The target is a hydrolase from Gammaproteobacteria.

Target sequence: MNDSIEHIGTTRLLRIAPQGPALDANGLRDLVGDALGHQAEWIAIPVQRLSPDFFELRSGMAGQWLQMLVNYRLRFAVLGDVSGYRAQSESLDAWITECNRGRDGCFVADWDALQTRLSASAS

Starting nanobody, numbered sequentially along the chain: EVQLVESGGGLVKPGGSLRLSCAASGFTISRDLMAWFRQAPGKEREFVSAITPSGETLYARSVKGRFTISRDNAKNSLYLQMNSLRAEDTAVYYCAARLGPRHRPGRPYEFYWGQGTLVTVSS

In silico complex, binder last:
Amino acid sequence: MNDSIEHIGTTRLLRIAPQGPALDANGLRDLVGDALGHQAEWIAIPVQRLSPDFFELRSGMAGQWLQMLVNYRLRFAVLGDVSGYRAQSESLDAWITECNRGRDGCFVADWDALQTRLSASAS
Amino acid sequence: EVQLVESGGGLVKPGGSLRLSCAASGFTISRDLMAWFRQAPGKEREFVSAITPSGETLYARSVKGRFTISRDNAKNSLYLQMNSLRAEDTAVYYCAARLGPRHRPGRPYEFYWGQGTLVTVSS
Repeated sequence: MNDSIEHIGTTRLLRIAPQGPALDANGLRDLVGDALGHQAEWIAIPVQRLSPDFFELRSGMAGQWLQMLVNYRLRFAVLGDVSGYRAQSESLDAWITECNRGRDGCFVADWDALQTRLSASAS
Repeated sequence: EVQLVESGGGLVKPGGSLRLSCAASGFTISRDLMAWFRQAPGKEREFVSAITPSGETLYARSVKGRFTISRDNAKNSLYLQMNSLRAEDTAVYYCAARLGPRHRPGRPYEFYWGQGTLVTVSS
């Protein structure tokens, strides 16, 4: 399965393939350019494509990438099970909860959950 | 009405330089994300560079270090300085603005495109 451009209603998303190497900071930056190139509003990333450093808040990787997404008017979805990461860090757990309450991105179980979330917020 | 008019394309030898210009009207470029894209024959359009309202820049990996995006707010114009040109830089180059609710209330951010200017790098 390759990366694809998907639609949920009128929203265009760059959906990242689950197969491939873990994305480091440069790889995440490249996704911003790819999303802009495809006129996508969202980048949806399977959790297995994220480096474990993404989930280590002290690394700065997630924070820097989110700031870039905000600057470029993009949003993110992380697809998959993050419960292991959340159980190991109260700070990460709180941050994921806050992301899911906001408008800049979300952590959801899978593509179907993302579709449900984006369809509900269109109202 | 939003208009983007590119100029400065032409034929240049490998290793040469060109400066592309994009005159914008119908909006103030300093308030919106501005970008350059390119499309080589038979290929998908690809991201080249972007500049945010705050002046942050982003470059595709293939052009970083060789191309420089800039803008002149007084002239409402965007520029792309292209140095050390290579045959693979041959493409139609498009100026783009990512416009949103300030121009189209209730609409998502989307790119508006110029007509493009052809750059040919050939010996």

All structures here, and all gains or losses in binding, are computed rather than measured.

Trial 1. The binder's E56, in CDR2, hydrogen-bonds to target N71, and its R98, in CDR3, to the backbone of target Y72. Does E56Q+R98Y hurt binding?

Prediction: Yes, it hurts. No reliable bound structure emerges. Losing those bonds may matter, but neither edit can be blamed alone.

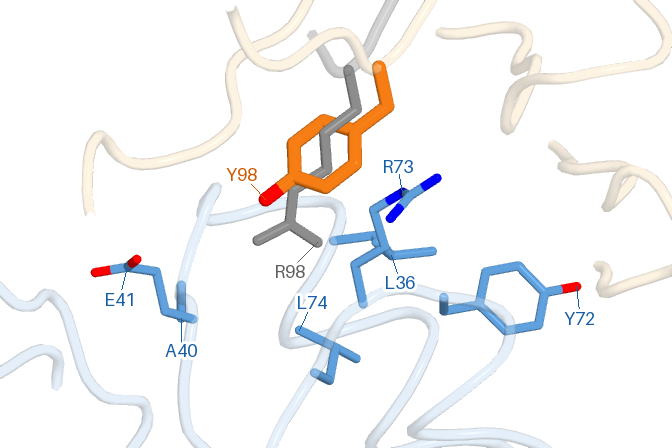
R98Y near target Y72, R73 and L74, with the old side chain gray, the new one orange and target residues blue. Here and below, any dashes link polar atoms that lie close in one sampled model; the text counts only contacts that most of the models share.

Trial 2. Would E56W, replacing only the glutamate that bonds to target N71, be a step backward?

Prediction: Yes, binding worsens greatly. The binder cannot be placed with confidence; a bulky ring may be a poor substitute for this polar contact.

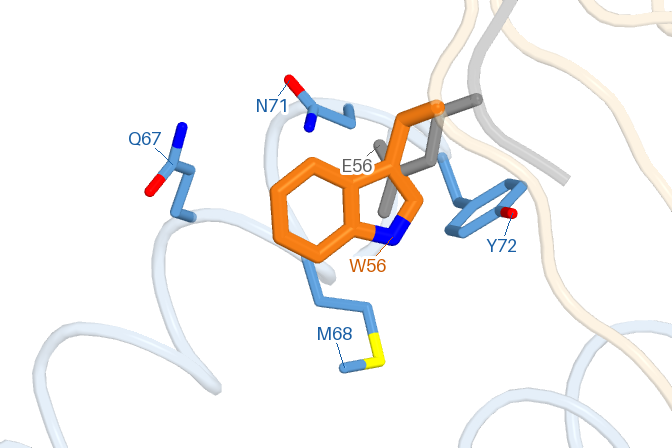
E56W near target Q67, M68, N71 and Y72.

Trial 3. The binder's Y109, in CDR3, rests against target R73. Is the Y109F variant stronger or weaker than the running best?

Prediction: Much stronger, and it becomes the running best. F109 only grazes target Q39 and E41, but binder E110 and the F111 backbone now engage Q39, and binder E56 leans on target N71. Removing the hydroxyl may let the loop settle more favorably.

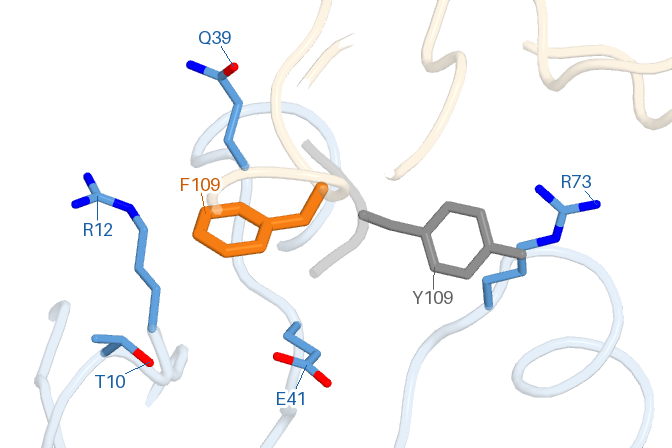
Y109F near target Q39, E41 and R73.

Trial 4. The binder's A50, in CDR2, brushes target L36 and Y72, while its F109 grazes target Q39 and E41. Does the A50H+F109S variant hold on more tightly?

Prediction: Seemingly not; its grip loosens sharply. With no dependable structure, crowding at 50 and loss of the ring at 109 both remain possible causes.

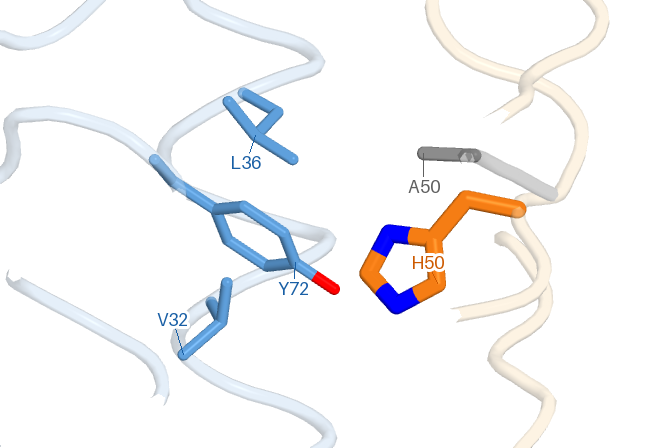
A50H near target V32, L36 and Y72.

Trial 5. The binder's T52, in CDR2, sits against target N71 and Y72. What is the expected outcome of T52S?

Prediction: Probably unchanged binding, and the edit is not kept. Serine retains both contacts, suggesting the methyl group is dispensable, although binder F37 and F111 slip off target L36.

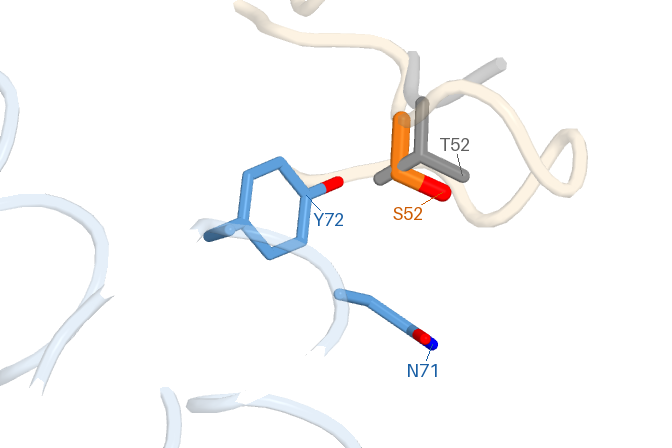
T52S near target N71 and Y72.

Trial 6. The binder's S54, in CDR2, has no consistent target contact, and its E110, in CDR3, lies against target Q39. Does S54V+E110F hurt binding?

Prediction: No, it helps, and both edits join Y109F in the running best. V54 merely skims target N71, whereas F110 covers target L36 and Q39 and makes a backbone hydrogen bond to Q39. Binder E56 gains contact with target Y72, and binder R98 trades its Y72 bond for contact with target R73. Burying the hydrophobic L36 plausibly helps, though the edits are not separated here.

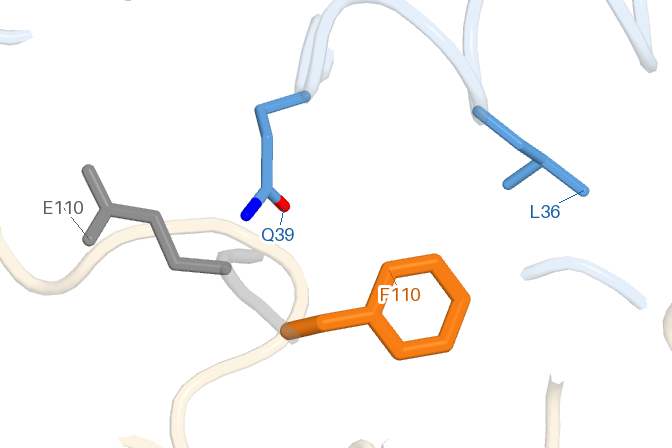
E110F near target L36 and Q39.

Trial 7. The binder's R31, in CDR1, just reaches target R73, and its T52 meets target N71 and Y72. Would R31E+T52S be a step backward?

Prediction: Yes, a large one. E31 makes a backbone hydrogen bond to R73 and S52 keeps its contacts, but binder F109 loses the hold on target L36 and the bond to Q39 that it has in the running best. Since T52S alone is neutral in an earlier design, R31E is the likelier cause, despite offering R73 an opposite charge.

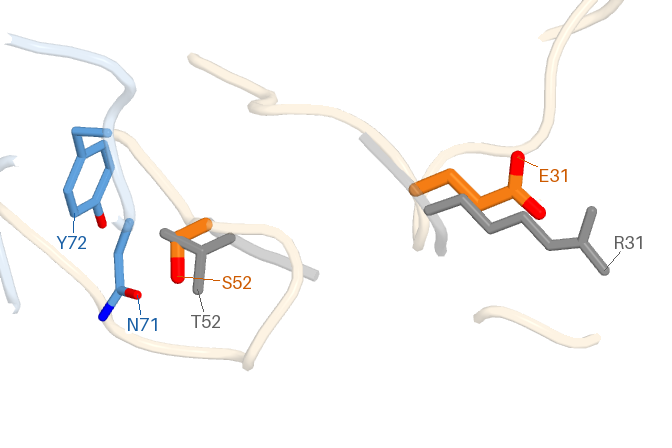
R31E+T52S, with target N71 and Y72.

Trial 8. The binder's L58, in CDR2, nestles among target R29, V32 and Y72, with a backbone hydrogen bond to Y72. Is the L58Y variant stronger or weaker than the running best?

Prediction: Much weaker. The bound arrangement is uncertain, but tyrosine may be too large for the space leucine fills.

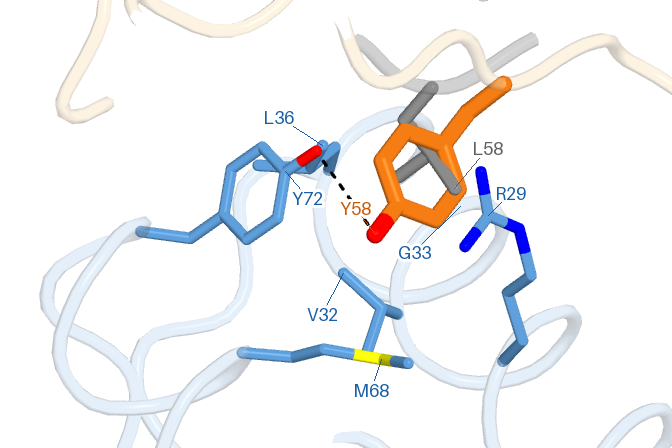
L58Y near target R29, V32 and Y72.

Trial 9. The binder's E56 forms a salt bridge with target R29 and hydrogen bonds with N71 and Y72; its F110 covers target L36 and Q39. Does the E56R+F110H variant hold on more tightly?

Prediction: Seemingly not; its grip loosens greatly. The binder shifts, R56 only brushes N71 and Y72, and H110 finds no lasting partner. Charge reversal near R29 and a more polar ring at 110 could both contribute.

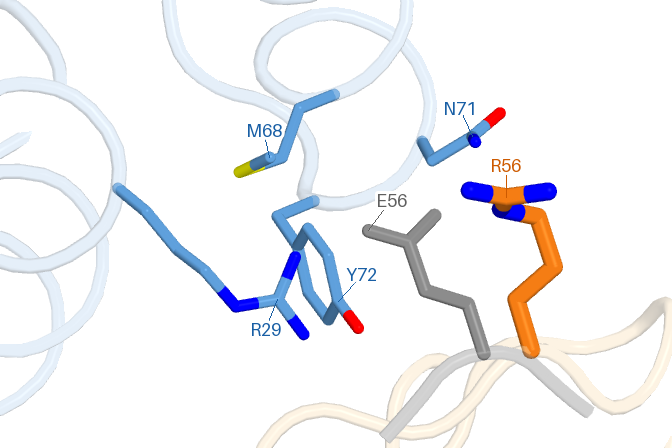
E56R near target R29, N71 and Y72.

Trial 10. The binder's R98 lies against target R73. Its F109 fits among target L36, Q39, E41, R73 and L74, with a backbone hydrogen bond to Q39. What is the expected outcome of R98K+F109I?

Prediction: Probably much diminished binding. K98 stays against R73, bringing like charges close, while I109 scarcely reaches L36 and binder F110 loses its L36 contact and Q39 bond. Repulsion, a poorly filled site or both may be responsible.

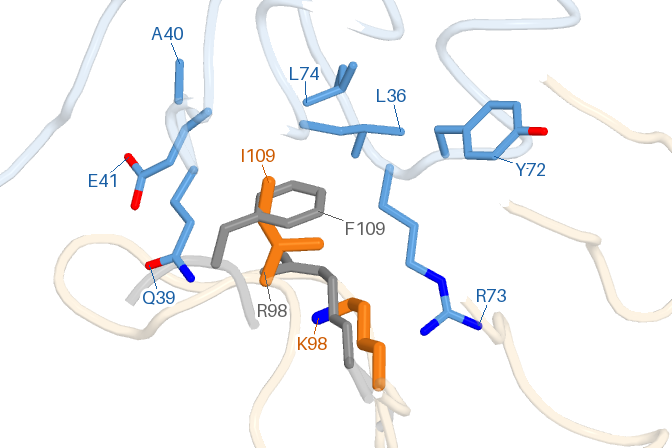
R98K+F109I near target L36, Q39 and R73.

Trial 11. In CDR3, the binder's H103 skims target E41, and its F109 fills the site between target L36 and R73. Does H103N+F109W hurt binding?

Prediction: Yes, badly. N103 has no stable contact, W109 keeps only target E41 and R73, and binder F110 again leaves L36. Tryptophan may be too big to sit as phenylalanine does, though H103N could contribute.

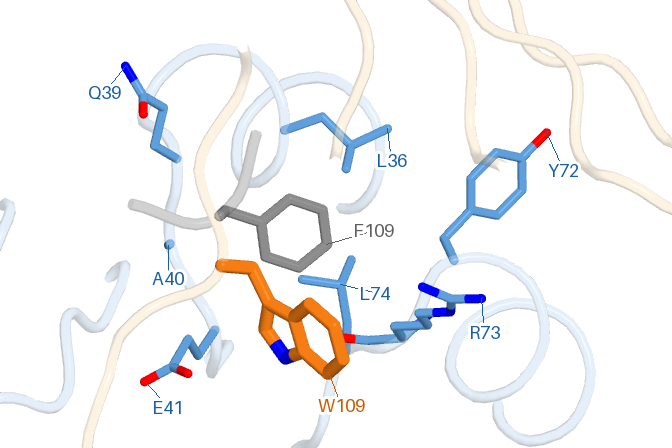
F109W near target L36, E41 and R73.

Trial 12. The binder's T52 contacts target N71 and Y72, and its L58 contacts target R29, V32 and Y72. Would T52S+L58F be a step backward?

Prediction: Yes, binding worsens sharply. No trustworthy structure results. Given the neutral T52S and the unfavorable L58Y, an oversized ring at 58 is the likelier explanation.

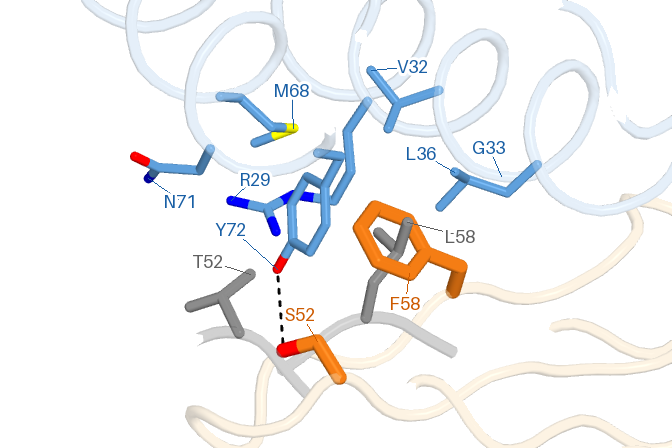
T52S+L58F near target R29, V32, N71 and Y72.

Trial 13. The binder's T57, in CDR2, makes a backbone hydrogen bond to target R29, and its L58 rests on target R29, V32 and Y72. Is the T57E+L58Q variant stronger or weaker than the running best?

Prediction: Weaker. E57 makes backbone bonds to R29 and Y72. Q58 keeps the V32 and Y72 contacts and bonds to the R29 backbone, while binder F37 leaves target L36. The added hydrogen bonds may not repay the loss of a hydrophobic side chain, although either edit could be at fault.

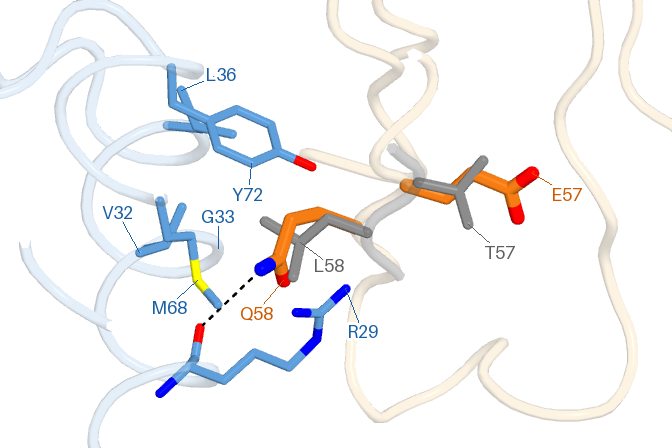
T57E+L58Q near target R29, V32 and Y72.

Trial 14. The binder's F109 touches target L36, Q39, E41, R73 and L74. Does the F109R variant hold on more tightly?

Prediction: Seemingly not; its grip is far looser. R109 finds no steady partner, even with the acidic E41 nearby. Binder P108 meets E41, but binder F110 and E56 lose target L36 and Y72 respectively. A flexible positive side chain probably suits neither the site's leucines nor R73.

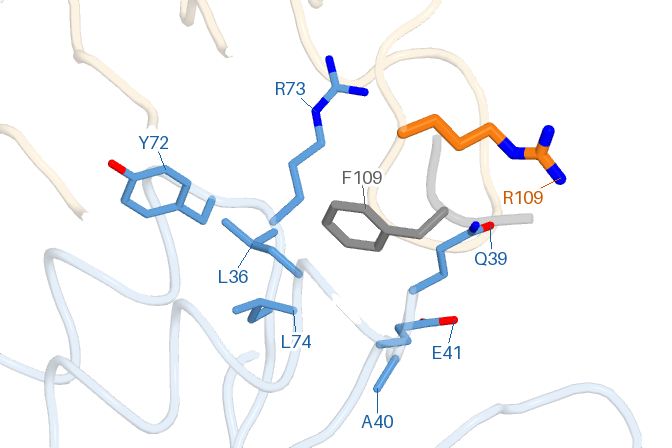
F109R near target L36, E41, R73 and L74.

Trial 15. The binder's F110 lies over target L36 and Q39, with a backbone bond to Q39. What is the expected outcome of F110S?

Prediction: Probably greatly diminished binding. S110 only grazes Q39, and binder E56 loses target Y72. This single edit shows that F110 matters to the prediction, probably because serine is too small and polar to cover L36.

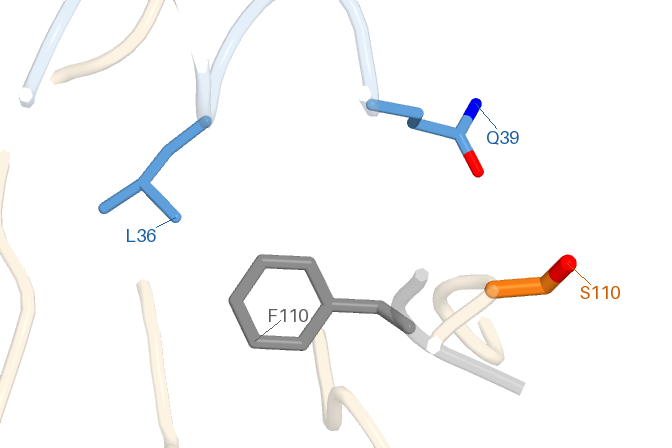
F110S near target L36 and Q39.

Trial 16. The binder's R104, in CDR3, has no regular target contact, while its F110 engages target L36 and Q39. Does R104Y+F110Q hurt binding?

Prediction: Yes, severely. Neither new residue holds a contact, and binder F109 loses its L36 contact and Q39 bond. As with F110S, removing the ring may unsettle its neighbor, though R104Y is not ruled out.

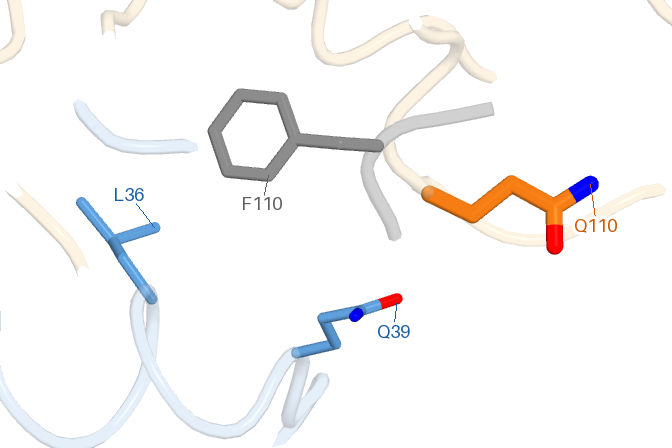
F110Q near target L36 and Q39.

Trial 17. The binder's F109 and F110 share target L36 and Q39, and F109 also reaches target E41, R73 and L74. Would F109Y+F110A be a step backward?

Prediction: Yes, a long way back. The binder shifts, Y109 leans on and hydrogen-bonds to R73, and A110 hardly meets Q39. Earlier single edits suggest that the restored hydroxyl and the missing ring both carry a cost.

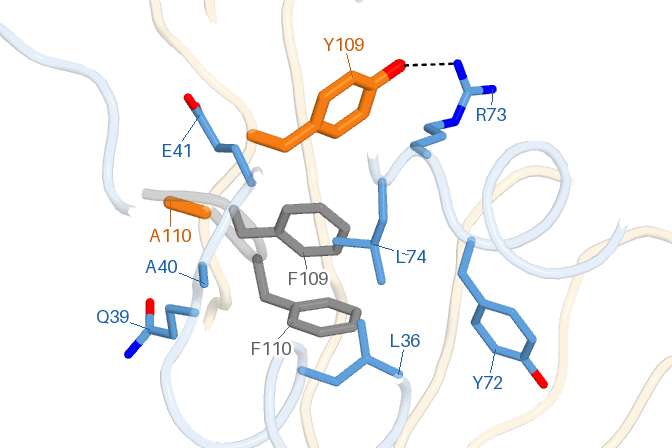
F109Y+F110A near target L36, Q39 and R73.

The best design overall carries S54V+Y109F+E110F and is predicted to bind far better than the start, with a confidently modelled interface.

Final sequence: EVQLVESGGGLVKPGGSLRLSCAASGFTISRDLMAWFRQAPGKEREFVSAITPVGETLYARSVKGRFTISRDNAKNSLYLQMNSLRAEDTAVYYCAARLGPRHRPGRPFFFYWGQGTLVTVSS

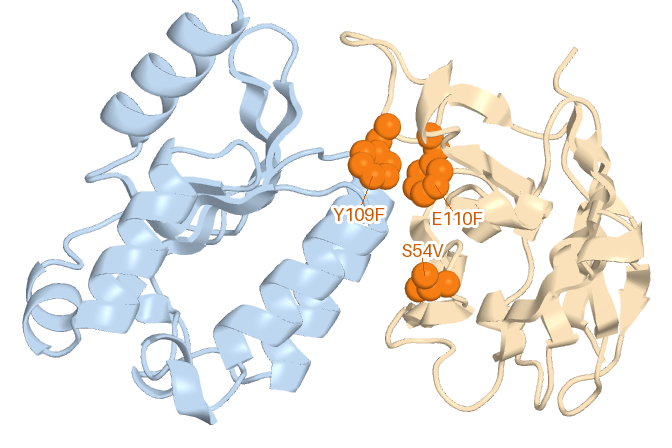
The final complex, with the target pale blue, the binder pale orange and the side chains of S54V+Y109F+E110F as orange spheres.

The predictions favor a binder that covers this target's L36 and Q39 with two adjacent CDR3 phenylalanines. F109 also reaches target E41, R73 and L74, and tyrosine or arginine in its place fares much worse, as do combinations containing serine, isoleucine or tryptophan. At 110, every variant with a smaller or more polar side chain falls short.

In CDR2, the predictions favor a medium-sized hydrophobic residue, leucine, at 58 against target R29, V32 and Y72, and glutamate at 56 to pair with target R29 and N71. Position 52 appears to accept threonine or serine, and the separate value of V54 is unknown. Binder residues never edited complete the modelled interface: L33 on target Y72, framework F37 and F47 around target L36, and framework R61 in salt bridges with target D30 and D34.

The predictions argue against rings at binder position 58, tryptophan at 56 and replacing either of F109 and F110. Less certainly, they also disfavor charge reversals at 31 and 56. Extra hydrogen bonds do not appear to compensate when the hydrophobic fit is disturbed.